# Editing a minibinder for an HTH gntR-type domain

The target is an HTH gntR-type domain-containing protein from Actinomycetes.

Target sequence: MVEYRIDRHSGVATYVQIVQQTKQALRLGVLRPGDKLPTAREVVEATAINPNTVLKAYRELERDGLVEARRGLGTFVRRGLSTAPADSPLRSELGAWAVRAHEAGLDREDVAALFTAVLDEHFSTTADRPATATTADQPAPATTAGRPAPATTTDPQAPDPTPQGDPS

Starting binder: STRRERKERRFKRRMIRVLRRLFRRAGLEFTPEALETMEIILDHLLMNPDADPEEYFRGFFKQYGLSEAALREFMRAYRRYLAELNQ

Folding the sequences together gives this model.
Amino acid sequence: MVEYRIDRHSGVATYVQIVQQTKQALRLGVLRPGDKLPTAREVVEATAINPNTVLKAYRELERDGLVEARRGLGTFVRRGLSTAPADSPLRSELGAWAVRAHEAGLDREDVAALFTAVLDEHFSTTADRPATATTADQPAPATTAGRPAPATTTDPQAPDPTPQGDPS
Amino acid sequence: STRRERKERRFKRRMIRVLRRLFRRAGLEFTPEALETMEIILDHLLMNPDADPEEYFRGFFKQYGLSEAALREFMRAYRRYLAELNQ
Repeated sequence: MVEYRIDRHSGVATYVQIVQQTKQALRLGVLRPGDKLPTAREVVEATAINPNTVLKAYRELERDGLVEARRGLGTFVRRGLSTAPADSPLRSELGAWAVRAHEAGLDREDVAALFTAVLDEHFSTTADRPATATTADQPAPATTAGRPAPATTTDPQAPDPTPQGDPS
Repeated sequence: STRRERKERRFKRRMIRVLRRLFRRAGLEFTPEALETMEIILDHLLMNPDADPEEYFRGFFKQYGLSEAALREFMRAYRRYLAELNQ
């Protein structure tokens, strides 16, 4: 079951954080086709956010083609999605590379910096504005390049439910 | 679309009509965002009959500054129209 962690100080709308974390869970294979998402009540109990924020996030994921509601049963990851990059042969290659990097004496920060540089060399879409990167990133196989396009906070947040809409 | 789906669309339209009236009486603007949010809530409640409608409606009314009296009126309309939908 995916666990959401809400950062109220990030400047990112709460519903966007849920969308982003769901997409990340899909990319990492933590959440797979057919899996059930937490109910709005379960998310509220864990995070103390307005349940309507959860509903908004799940509607956005539906619009993106990632999940579907099933009457009386909850919301599920759609079964027709491509498998996550976690199942790609490229994951094995990356793992083998990581072993070699560790054996060469690179620490975690070294590896992160190096990988970021390689991504920048090969994925020169840094000029890609949020406007071209929709939240309709396909359920991507995100071959490591699958950062979601930044979840745009284009929807003017309804008054952020966090300051006022926390369910009791 | 099915007969149930048509009934559900009519139910949602009736609820939105009530909501629009409550905003008007309160002197509040009924924005496209408020409309979308209530439609999301109504869809959720239709898909999940065991959900407590008052929990979601109270969160909405508090968010948009509608009164407790308006919430009670909306809840009465909801119960009435839901009963008609389920006939």

All structures and changes in binding described here are predictions, not measurements.

## Helix 2 against the target

Problem: Binder Ile40, in helix 2, rests against target Leu55 and Arg59. What happens on changing isoleucine 40 to glutamate?

Solution: The modelled interaction gets much weaker, so the starting design remains the template, the best design so far, on which each edit is made. The variant cannot be placed reliably on the target. A charge is probably costly where isoleucine covers nonpolar surface.

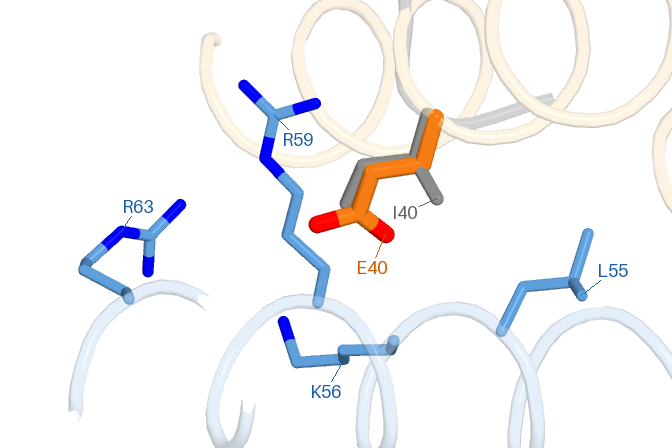
Isoleucine 40 to glutamate, with the old side chain in gray, the new one in orange, and target Leu55, Lys56, Arg59 and Arg63 in blue. Here and below, any dashes link polar atoms that lie close in one sampled model; a bond that most other predictions lack is treated as absent in the text.

Problem: Binder Met47 lies against target Ala69, Arg70 and Arg71, and its backbone hydrogen-bonds to that of Gly72. What comes of changing methionine 47 to glutamate?

Solution: The modelled interaction is far weaker, and the edit is dropped. The backbone bond survives, but the packing goes. The binder shifts, bringing its Tyr56 onto target Ala40 and its Arg4 away from target Arg71. Despite the arginines, this spot seems to need nonpolar contact more than an opposite charge.

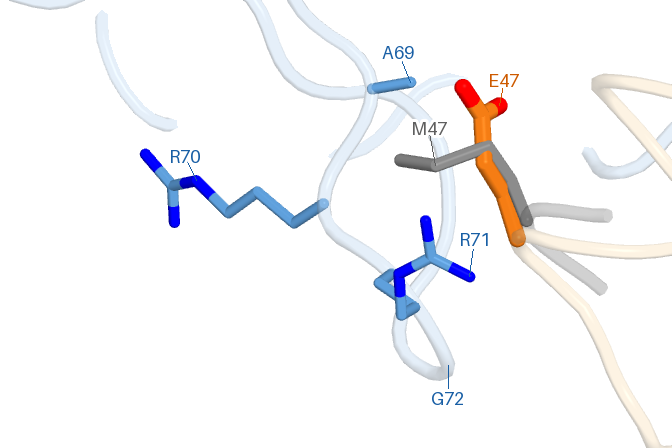
Methionine 47 to glutamate, beside target Ala69, Arg70, Arg71 and Gly72.

## The surface around target Leu55

Problem: In helix 3, binder Tyr56 touches target Pro51 and Leu55 and has a backbone hydrogen bond with Asn52. What does changing tyrosine 56 to phenylalanine do?

Solution: The modelled interaction gets stronger, and this variant becomes the template. The binder repositions, and the ring keeps its contacts while also reaching target Ala40. Losing the hydroxyl may help it settle on this nonpolar patch, at least with its present neighbours.

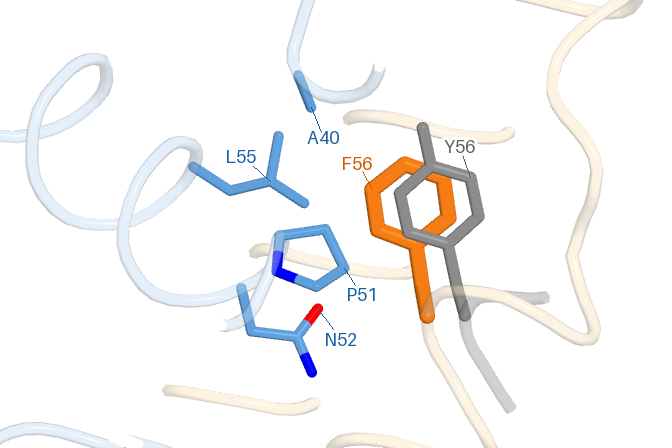
Tyrosine 56 to phenylalanine, among target Ala40, Pro51, Asn52 and Leu55.

Problem: Binder His44, in helix 2, leans on target Leu55. How does changing histidine 44 to valine turn out?

Solution: A much weaker modelled interaction results, so histidine stays. No dependable bound arrangement emerges. Valine is short, branches near the backbone and has no polar group, any of which could make it a poor fit.

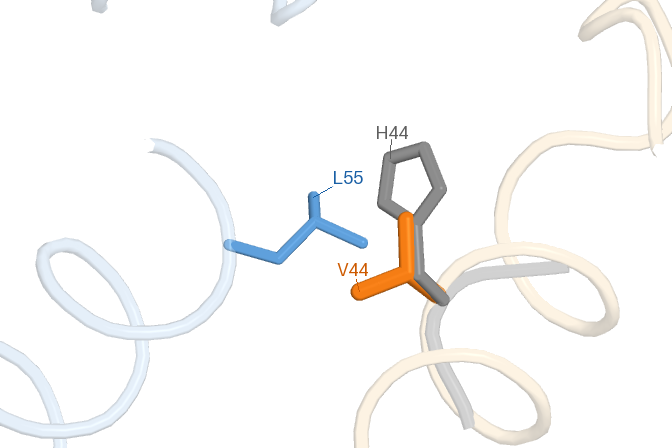
Histidine 44 to valine near target Leu55, with the variant laid onto the earlier design's pose.

Problem: Binder Ile40 contacts target Leu55 and Arg59. What follows from changing isoleucine 40 to tryptophan?

Solution: The modelled interaction weakens greatly, and the template stands. The binder's placement becomes uncertain. The large ring probably lacks room, which suggests that size matters here as well as nonpolar character.

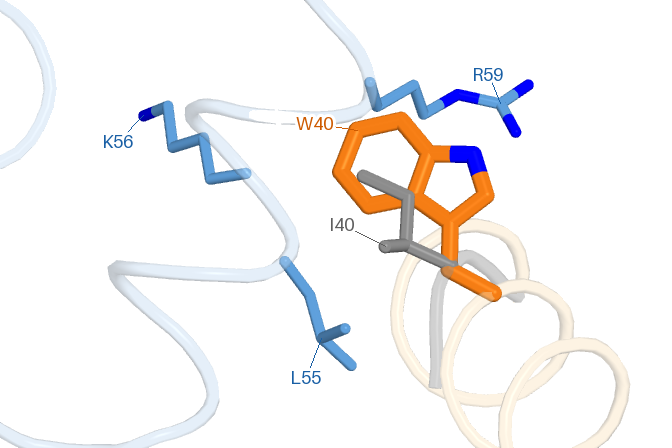
Isoleucine 40 to tryptophan, with target Leu55, Lys56 and Arg59.

## Helix 3 and target Pro51

Problem: Binder Gly59 only grazes target Asn50 and Asn52. What is the effect of changing glycine 59 to alanine?

Solution: This round strengthens the modelled interaction, and the edit is carried forward. In a shifted pose, the new methyl group meets target Pro51. It plausibly fills a small gap, and alanine may also steady the helix, which it favors more than glycine does.

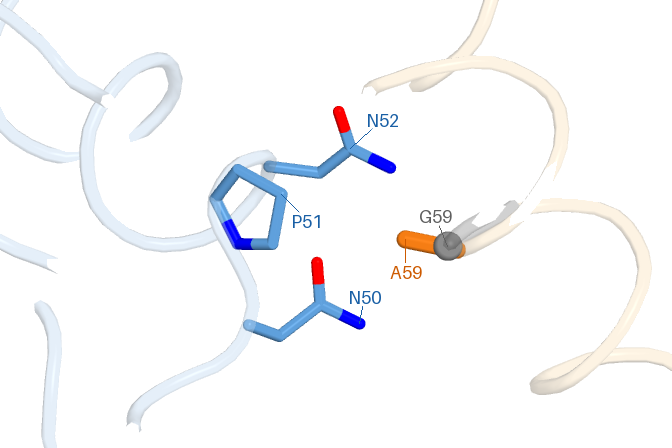
Glycine 59 to alanine, next to target Asn50, Pro51 and Asn52.

Problem: Binder Glu55 forms a salt bridge with target Arg41. What if the edit is glutamate 55 to methionine?

Solution: The modelled interaction grows stronger, and Met55 joins the template. The salt bridge gives way to packing against target Arg41 and Pro51. Covering the arginine's hydrocarbon stem and the proline ring may be worth more than a charge pair that competes with water.

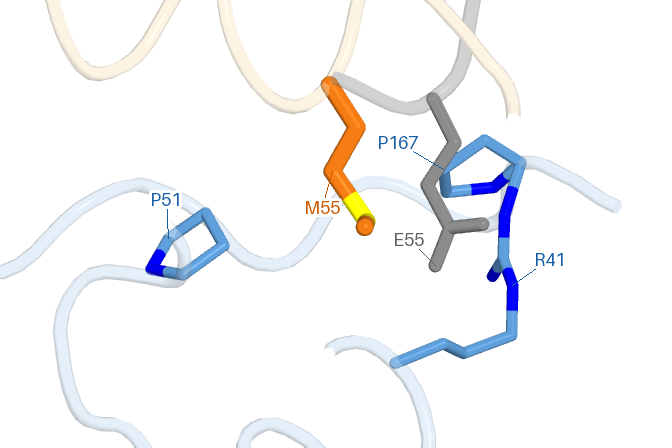
Glutamate 55 to methionine, with target Arg41 and Pro51.

## Along helix 2

Problem: Binder Ile41 sits against target Asn52. How does the design respond to changing isoleucine 41 to methionine?

Solution: The modelled interaction gets weaker, so isoleucine is retained. Met41 touches target Leu55 instead, and binder Phe56 loses the packing it has on Asn52 in the current template. The longer, more flexible chain seems to loosen the fit around that asparagine.

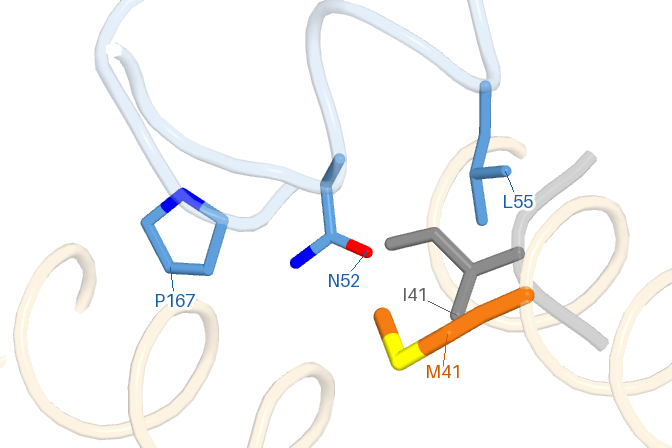
Isoleucine 41 to methionine, near target Asn52 and Leu55.

Problem: Binder His44 is in contact with target Leu55. What results from changing histidine 44 to asparagine?

Solution: The modelled interaction stays about the same, as does the choice of template. The binder moves, but Asn44 still meets Leu55. Unlike valine, both asparagine and histidine carry a flat polar group beyond an unbranched first carbon, which may be what suits this position.

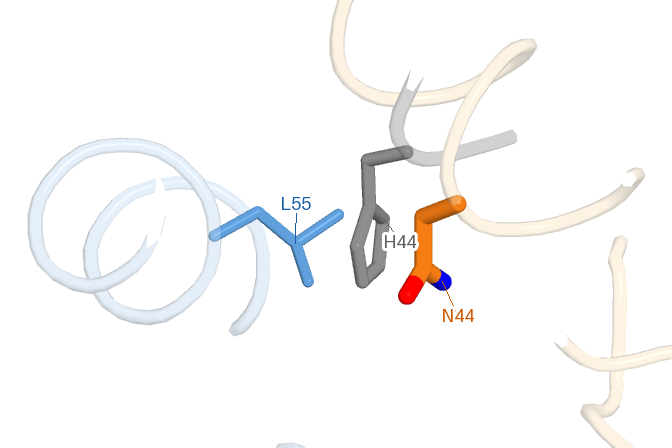
Histidine 44 to asparagine, beside target Leu55.

Problem: Binder Leu46 hydrogen-bonds through its backbone to target Arg71. What happens on changing leucine 46 to glutamine?

Solution: There is little change in the modelled interaction, and leucine stays. The bond persists although the pose adjusts. A contact made by the backbone presumably depends little on the side chain.

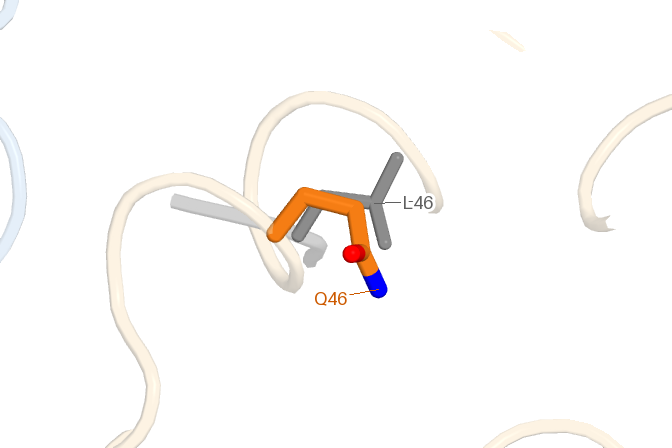
Leucine 46 to glutamine, with no target residue close enough to be drawn.

## Around target Asn52 and Arg59

Problem: Binder Phe56 touches target Ala40, Pro51, Asn52 and Leu55, with a backbone hydrogen bond to Asn52. What does changing phenylalanine 56 to tyrosine do now?

Solution: The modelled interaction holds roughly level, and Phe56 remains. Tyrosine makes all the same contacts, including the one with Ala40. Phenylalanine's earlier advantage thus appears to depend on context: with binder Met55 and Ala59 present, either ring may seat well.

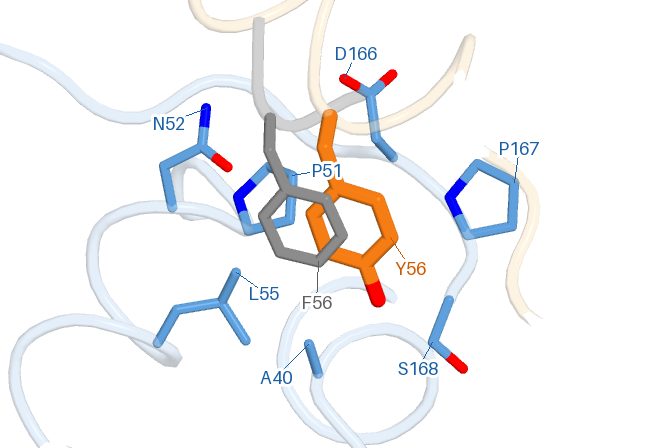
Phenylalanine 56 to tyrosine, among target Ala40, Pro51, Asn52 and Leu55.

Problem: Binder Phe60, in helix 3, makes only glancing contact with target Asn52. What comes of changing phenylalanine 60 to arginine?

Solution: The modelled interaction becomes far weaker, and the edit is discarded. The binder shifts, and Arg60 is just as marginal a neighbour of Asn52, so direct contacts do not explain the loss. Phenylalanine may support the packing of the binder's own helices.

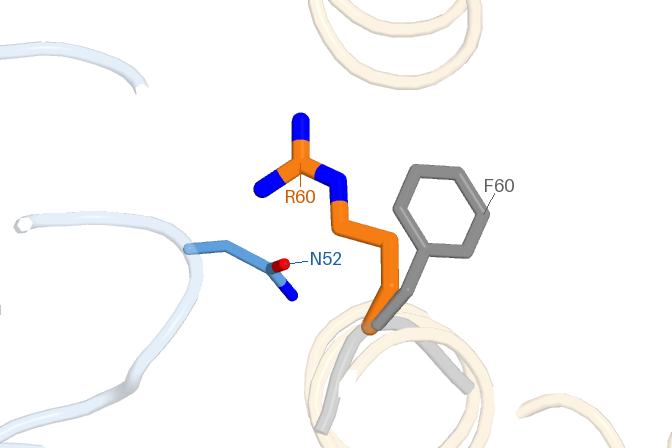
Phenylalanine 60 to arginine, near target Asn52.

Problem: Binder Asp43, in helix 2, makes a salt bridge with target Arg59. How does changing aspartate 43 to glutamine play out?

Solution: The modelled interaction is essentially unchanged, and the template keeps aspartate. Gln43 has no lasting contact with the target, so the salt bridge probably contributes little.

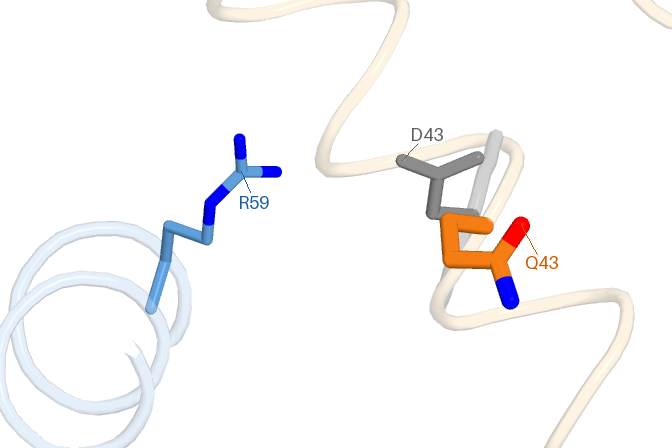
Aspartate 43 to glutamine, with target Arg59.

## The patch around target Pro51

Problem: Binder Ala59 rests on target Pro51. What is the effect of changing alanine 59 to isoleucine?

Solution: This edit weakens the modelled interaction and is not kept. Ile59 still touches Pro51, so the contacts offer no clear cause. Branching next to the backbone may be awkward in this space.

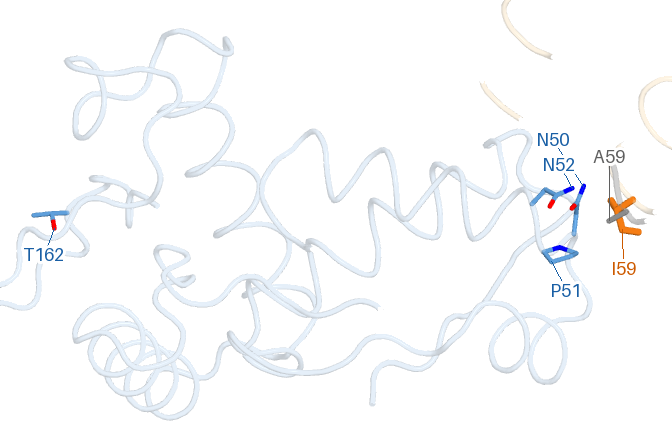
Alanine 59 to isoleucine, beside target Asn50, Pro51 and Asn52.

Problem: Binder Phe56 nestles among target Ala40, Pro51, Asn52 and Leu55. What follows from changing phenylalanine 56 to arginine?

Solution: The modelled interaction turns much weaker, leaving the template as it is. At this position only the backbone hydrogen bond with Asn52 remains, and binder Met55 also comes away from target Arg41. A flexible, charged chain apparently cannot replace a ring on this largely nonpolar patch.

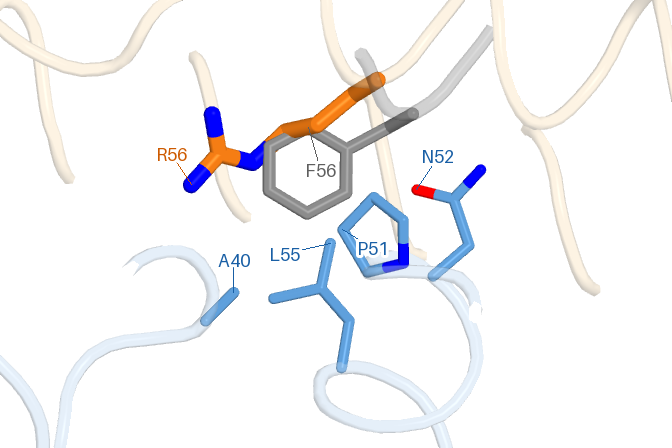
Phenylalanine 56 to arginine, with target Ala40, Pro51, Asn52 and Leu55.

Problem: The methyl group of binder Ala59 meets target Pro51. What if the edit is alanine 59 to tyrosine?

Solution: The modelled interaction is about as strong as before, and alanine stays. Tyr59 touches target Asn50 as well as Pro51, to no clear benefit. Since a large ring is tolerated, isoleucine's difficulty is more likely shape than size.

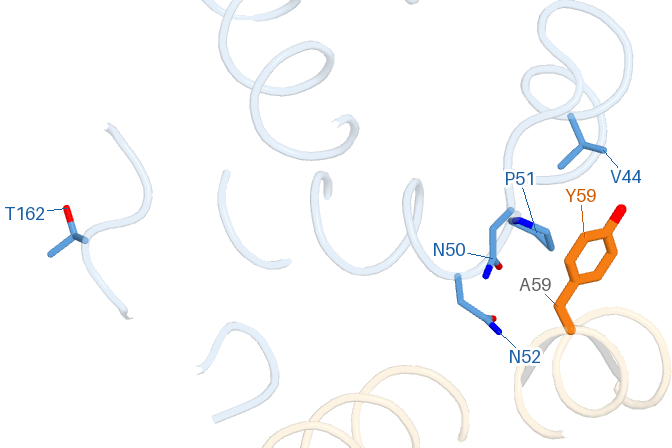
Alanine 59 to tyrosine, near target Val44, Asn50, Pro51 and Asn52.

## The whole interface

The best design combines tyrosine 56 to phenylalanine, glycine 59 to alanine and glutamate 55 to methionine. Its modelled interaction is much stronger than that of the starting binder, and its interface is predicted with confidence.

Final binder: STRRERKERRFKRRMIRVLRRLFRRAGLEFTPEALETMEIILDHLLMNPDADPEMFFRAFFKQYGLSEAALREFMRAYRRYLAELNQ

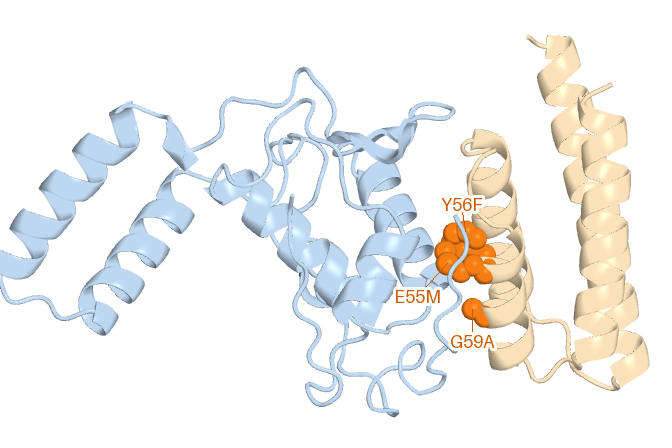
The final complex, with the target in pale blue, the binder in pale orange and the side chains that differ from the start as orange spheres.

The predictions favor a binder that covers target Ala40, Pro51, Leu55 and the stem of Arg41 with well-fitted nonpolar groups. On binder helix 3, that means methionine at 55, an aromatic ring at 56 and alanine at 59, where tyrosine is also tolerated. Phe60 is worth keeping despite its scant contact.

On binder helix 2, they favor isoleucine at 40 and 41, histidine or asparagine at 44, and methionine at 47 against target Ala69 to Arg71. Positions 43 and 46 each accept glutamine. Salt bridges from binder Glu8 to target Arg71 and from binder Glu36 to target Arg63 persist, but no round tests their worth.

The predictions argue against putting a charge in place of the binder's nonpolar side chains, as with glutamate at 40 or 47 and arginine at 56 or 60, even where an opposite charge lies nearby. They also disfavor nonpolar residues whose shape seems ill matched to the site: tryptophan at 40, methionine at 41, valine at 44 and isoleucine at 59.